# Shaping a nanobody against a bacterial response regulatory domain-containing protein

Target, a bacterial response regulatory domain-containing protein: MDTCSMPNPILVNDDEPAILKLMARILSKNGHAVDTASNGEEGIKKIEANDYSLILTDIKMPGISGHQVFEHLRNKAKKATPVIGMSGTPWLLDQNNFDAVLQKPSSLKEMLHLIRQFTEK

Starting nanobody, numbered sequentially: QVQLQESGGGLVQAGGSLRLSCAASGIILSSNDAAWYRQTPGKQRERIAIIESDGGTKYVDSVKGRFTISRDDAKNTMYLQMNSLIPEDTAVYYCNLLERGPNYLLRFWGRGTQVTVSS

Predicted starting complex, target first:
Amino acid sequence: MDTCSMPNPILVNDDEPAILKLMARILSKNGHAVDTASNGEEGIKKIEANDYSLILTDIKMPGISGHQVFEHLRNKAKKATPVIGMSGTPWLLDQNNFDAVLQKPSSLKEMLHLIRQFTEK
Amino acid sequence: QVQLQESGGGLVQAGGSLRLSCAASGIILSSNDAAWYRQTPGKQRERIAIIESDGGTKYVDSVKGRFTISRDDAKNTMYLQMNSLIPEDTAVYYCNLLERGPNYLLRFWGRGTQVTVSS
């Protein structure tokens, strides 16, 4: 019996290296295993190859957007993994199918609040 | 924490009516946007009706005129009145709530209730 199974990591997908580094540090300090992707194509490849407990993705990325990563996750990879979209722009209800959206910048408290909603068993 | 519980589903003859309820705890329905979704096997969940915090309602064309979303703020409960049901309405119906924070949006889901419309 596997009584010590580790939670799957959180994937952080953002095209800004400073954001990836900061997010990985914050999430690791708060007890999460973290994987990163620097663009939407890398994010999709990792989603296909691995199972994640939660995905945080920038919505606006050059090339493959966070919306496209989400659509791939649901429609191609057939995974129900929760997705938090990160956006610096105003959001509209009808344009967002993510499980949550977090405005950039936001407080650490708000980010951790959202993450807890999806990582509690 | 936040819980959404759907009820009122079941088997009904074509042409019949059902009223679905979604009781919420841990969150105030009237302070948030609330919606009904439905899902048939092999398809994505479809949002079919929404009631916004200001009371505004919207429907997809396939249910407009037949379904009415409403809420009772005193009971913290949302409803979907479903009239003139057709077999194509057969699905699992989900309650959905959208929490708006200063810098975030967060979706909550119920467990779903089955509606089956026989011909």

All structures and binding effects here are predicted by computer, not measured at the bench.

## G56I and L106R

Can you tell me whether G56I with L106R improves the nanobody's affinity?

Result: No, predicted affinity drops sharply.

In the starting design, G56 in CDR2 has no stable contact, while L106 in CDR3 nestles against the target's helical L114, Q117 and F118. The candidate cannot be placed reliably, so contacts cannot tell us which replacement is responsible. The start remains our working design.

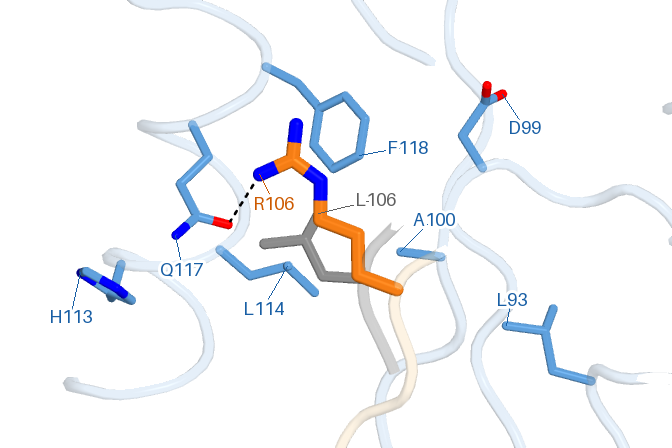
L106R near target L114, Q117 and F118, with the old side chain gray, the new one orange and target residues blue. Each close-up shows one of several predicted models, with close polar atoms joined by dashes; the discussion ignores those that don't recur across predictions.

## D33E and R100Y

Would D33E with R100Y tighten or loosen the grip?

Result: Loosen it, the prediction says.

Binder D33 in CDR1 has no lasting partner, and R100 in CDR3 only grazes target W91. No dependable pose emerges afterward, leaving the loss unexplained. We keep neither replacement.

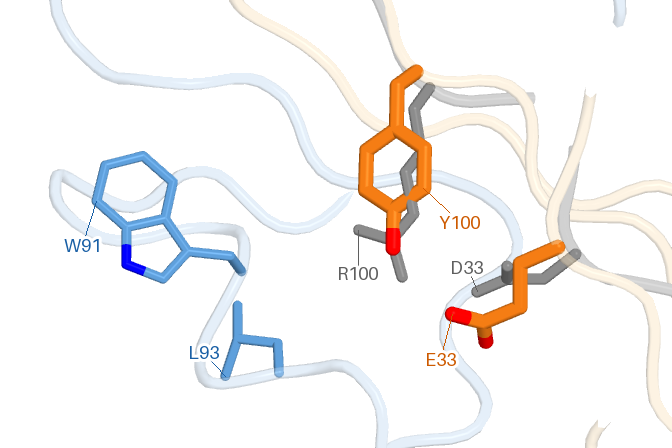
R100Y and D33E, with target W91 and L93.

## S53T, L106R and R107N

What do S53T, L106R and R107N do to affinity?

Result: They raise predicted affinity greatly.

Binder position 53 in CDR2 stays out of contact. R106 gives up leucine's contact with target L114, but still lies against Q117 and F118 and adds a hydrogen bond to Q117: arginine offers both a greasy stem and a polar tip. Binder N107, like the arginine before it, hydrogen-bonds to the target loop at N96, F98 and D99.

The pose also shifts. Framework Q44 and R45 gain hydrogen bonds to target H67 and N97 respectively, while binder Y104 leaves target L102, E110 and H113. We cannot credit any single replacement, and all three enter the working design.

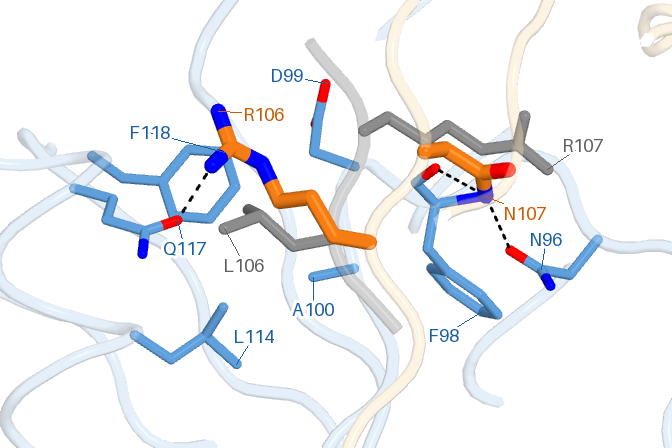
R107N and L106R, with target N96, F98, D99, Q117 and F118.

## Y104H and L105Y

In which direction do Y104H and L105Y, both in CDR3, shift affinity?

Result: Downward; predicted affinity falls steeply.

Binder H104 retains target L114 and adds L102. Binder Y105 preserves the contact with target P90 and the backbone hydrogen bond to V101, but loses leucine's packing against V101. Perhaps a ring fits that spot poorly. Both replacements are dropped.

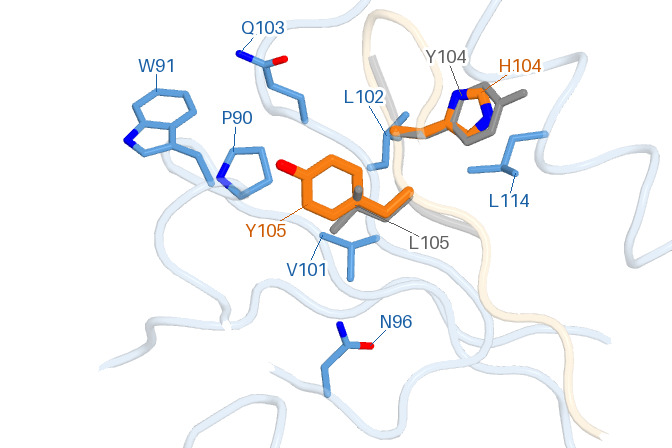
L105Y and Y104H, with target P90, V101, L102 and L114.

## Y104T, R106N and N107E

What is the effect of Y104T, R106N and N107E on binding?

Result: Negative, as modelled.

The nanobody sits differently. Its positions 104 and 106 let go of target L114, Q117 and F118, and E107 rests on target A80 instead of bonding to the loop. Shorter side chains may fail to reach the helix. The working design stands.

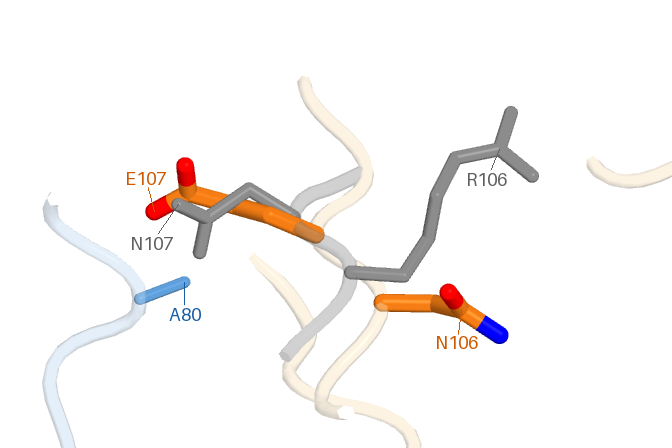
N107E and R106N, with target A80 and the old binder laid onto the new pose.

## P102W, Y104V and N107Y

Could you check whether P102W, Y104V and N107Y give the target a stronger partner?

Result: No, a much weaker one is predicted.

In CDR3, P102 brushes target Q103 and E110, whereas W102 brushes only Q103. Binder V104 still meets target L114. Binder Y107 holds target N96 and D99 and adds A100, but lacks asparagine's hydrogen bond to the F98 backbone, which may contribute to the loss. None is kept.

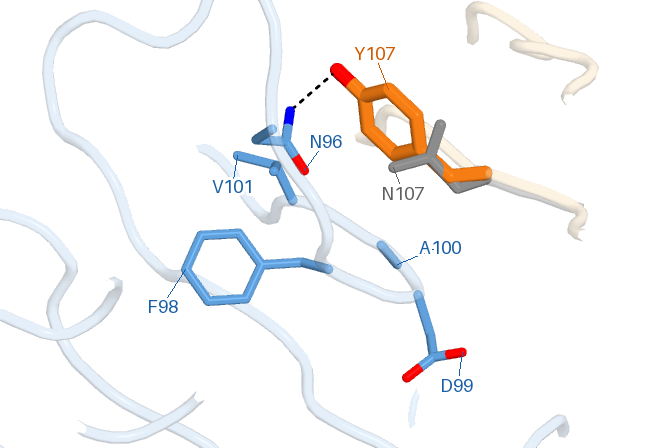
N107Y, with target N96, F98, D99 and A100.

## P102N, Y104L and R106K

Do P102N, Y104L and R106K improve affinity?

Result: No, computed affinity drops.

Binder N102 only skims target Q103, and L104 touches target L102 as well as L114. Binder K106 keeps the hydrogen bond to target Q117 but loses arginine's packing against Q117 and F118. Framework Q44 and W109 also lose hydrogen bonds, and new CDR3 contacts with target L93 and Q103 apparently do not compensate. We discard the candidate.

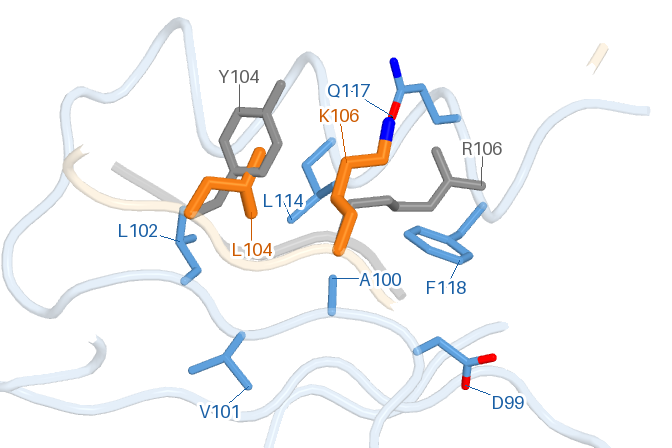
R106K and Y104L, with target L102, L114, Q117 and F118.

## Y104L, L105H and R106K

Would Y104L, L105H and R106K tighten or loosen the grip?

Result: Loosen it considerably, by prediction.

Binder L104 again adds target L102, and framework Y37 gains a hydrogen bond to target N96. Binder H105 and K106 keep their hydrogen bonds but shed packing, against target V101 and against Q117 and F118 respectively. Hydrogen bonds alone seem insufficient here, and nothing carries forward.

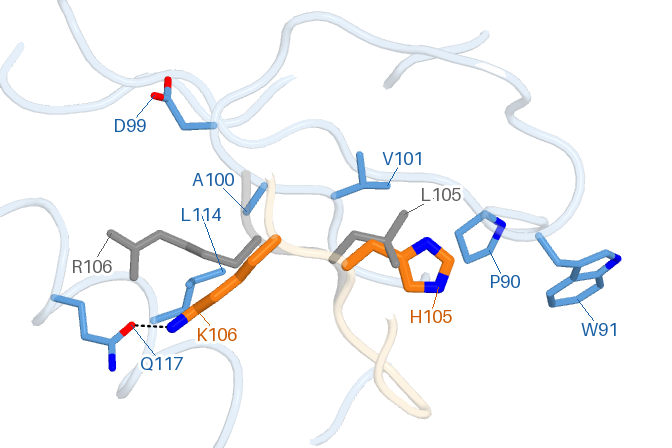
L105H and R106K, with target P90, V101 and Q117.

## Y104R and N107D

What do Y104R and N107D do to affinity?

Result: They lower predicted affinity greatly.

In a different pose, binder R104 trades target L114 for a salt bridge with D99, and binder D107 leaves the loop for target A80. Both acids tried at 107 end up there, suggesting repulsion from target D99, though neither is tested alone. The working design is unchanged.

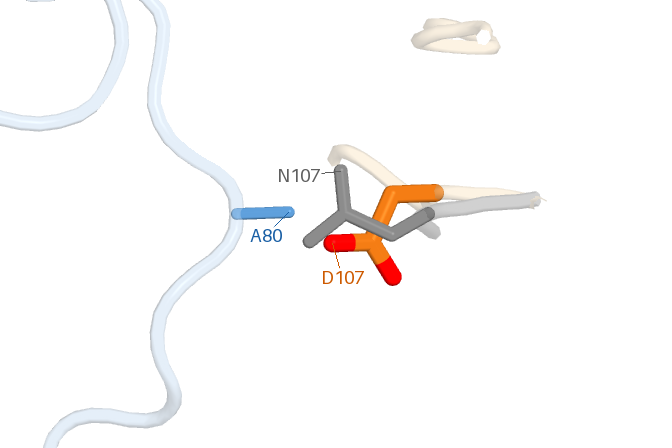
N107D, with target A80 and the old binder superimposed on the new pose.

## N103S, L105I and N107R

Which way do N103S, L105I and N107R, all in CDR3, shift affinity?

Result: Far downward, as computed.

Beforehand, binder N103, L105 and N107 pair backbone to backbone with target Q103, V101 and D99, much as neighboring strands do. The candidate has no trustworthy pose, so we cannot see what gives way. We set it aside.

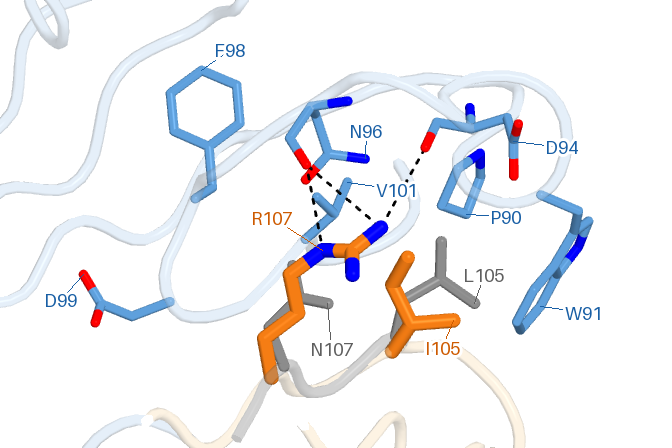
N107R and L105I, with target P90, N96, D99 and V101.

## N103L, Y104R and R106K

How do N103L, Y104R and R106K affect binding?

Result: Negatively, and the predicted loss is large.

The outgoing side chains rest against target S106, L114, Q117 and F118. A charge at binder 104 may suit the hydrophobic L114 poorly, but without a reliable pose this is conjecture. All three are dropped.

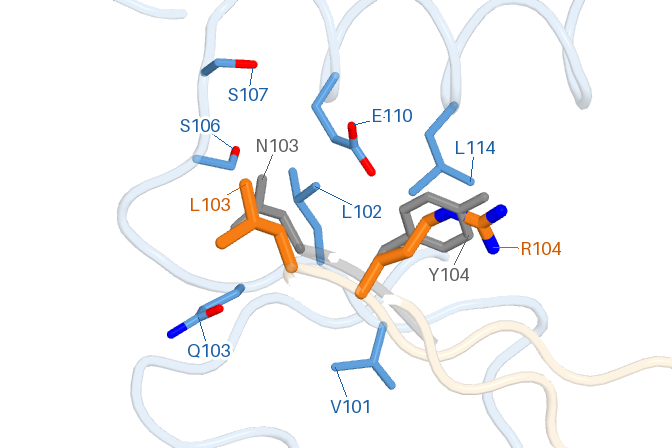
N103L and Y104R, with target Q103, S106, E110 and L114.

## Y104D, L105M and R106I

Do Y104D, L105M and R106I make a stronger partner than the working design?

Result: No, a weaker one is expected.

Binder D104 exchanges target L114 for L102, and M105 holds target V101 but loses P90. Binder I106 meets target L114 instead of Q117 and F118, and its side chain cannot hydrogen-bond. Framework W109 also loses its bond to target F98. These losses plausibly add up, and we keep the working design.

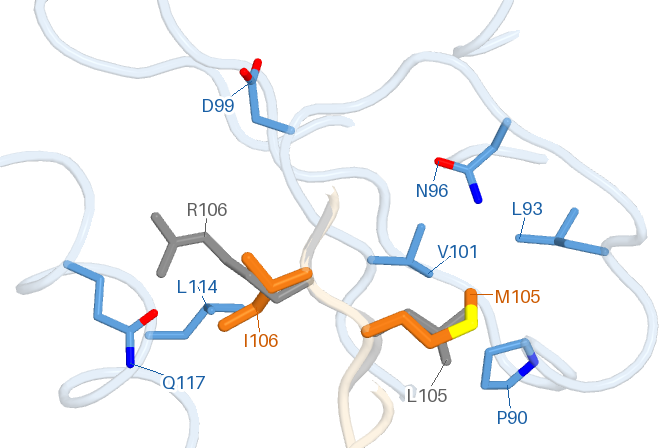
L105M and R106I, with target P90, V101, L114 and Q117.

## Y104V, L105R and N107W

Would you say Y104V, L105R and N107W improve affinity?

Result: No, modelled affinity plunges.

Binder Y104 and L105 ordinarily cover the target's nonpolar L114, P90 and V101, while N107 bonds to the target loop. Charge at 105 or bulk at 107 might disrupt this, but the new placement is too uncertain to say. None is retained.

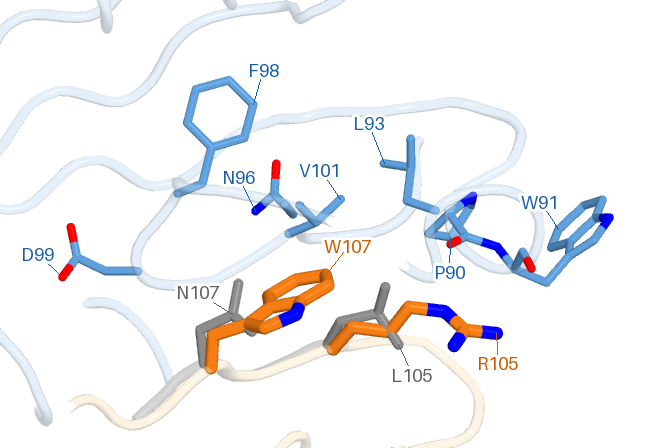
N107W and L105R, with target P90, N96, D99 and V101.

## T57I and N103S

Would T57I with N103S tighten or loosen the grip?

Result: Tighten it, the prediction says.

Binder position 57 in CDR2 has no stable contact either way. Binder S103 preserves the backbone pairing with target Q103 and swaps packing against S106 for a hydrogen bond to E110. A small hydroxyl suits that carboxylate and may explain the gain, although T57I could contribute indirectly. Both join the working design.

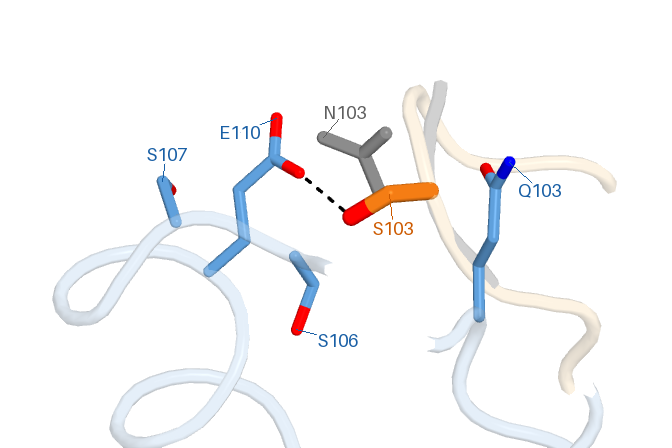
N103S, with target Q103, S106 and E110.

## L29V, S31E and E52Y

What do L29V, S31E and E52Y do to affinity?

Result: They lower predicted affinity.

CDR1 positions 29 and 31 hold no lasting contact before or after. In CDR2, Y52 makes a hydrogen bond to target D94, where E52 has no partner. These contacts do not explain the decline. We drop all three.

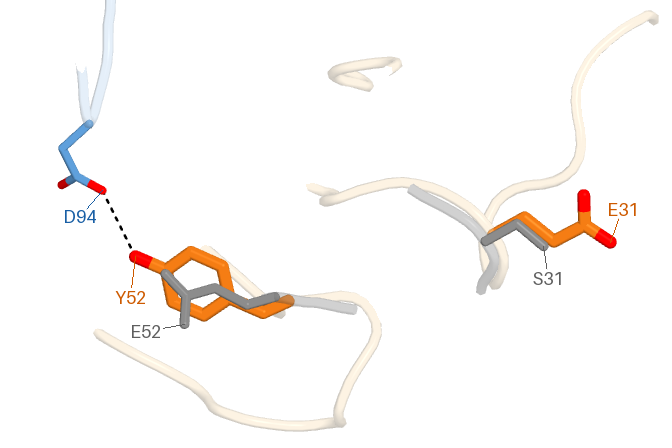
E52Y and S31E, with target D94.

## E52Y and G101M

In which direction do E52Y and G101M shift affinity?

Result: Neither; predicted affinity is about the same.

Binder Y52 again reaches target D94, while CDR3 position 101 stays unengaged. Binder S103 gains packing against target E110, and Y104 a hydrogen bond to target Q117. Extra contacts need not bring a net benefit, and the working design stays.

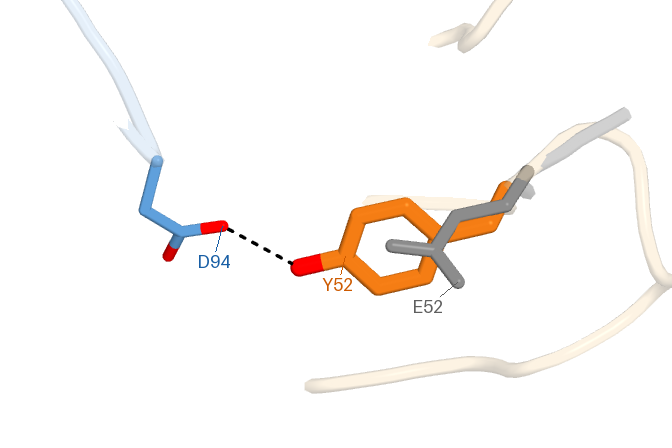
E52Y, with target D94.

## What this target wants

The best design carries S53T, T57I, N103S, L106R and R107N. Its interface is modelled with confidence, and it is predicted to bind far better than the start.

Final sequence: QVQLQESGGGLVQAGGSLRLSCAASGIILSSNDAAWYRQTPGKQRERIAIIETDGGIKYVDSVKGRFTISRDDAKNTMYLQMNSLIPEDTAVYYCNLLERGPSYLRNFWGRGTQVTVSS

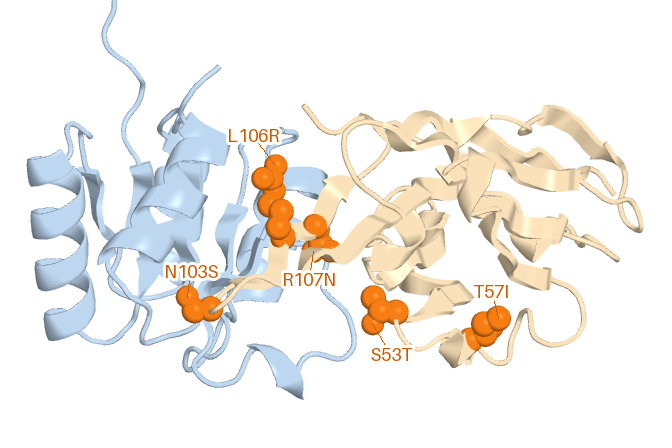
The final complex, with the target pale blue, the binder pale orange and side chains that differ from the start as orange spheres.

The predictions favor a CDR3 whose backbone at 103, 105 and 107 pairs with target Q103, V101 and D99. Along it, they favor a small hydroxyl at 103 for target E110, tyrosine at 104 over target L102 and L114, and leucine at 105 against target P90 and V101. Arginine at 106 serves target Q117 and F118, and a compact, neutral asparagine at 107 serves the target's N96 to D99 loop.

The framework shares the load: Q44 meets target H67 and E71, R45 and W109 hold target N97 and F98, and R47 forms a salt bridge with target D94.

The predictions disfavor candidates that replace binder Y104 or L105, give up arginine's packing at 106, or put an acid or aromatic ring at 107. Because the replacements always come in groups, each preference at a single position remains an inference.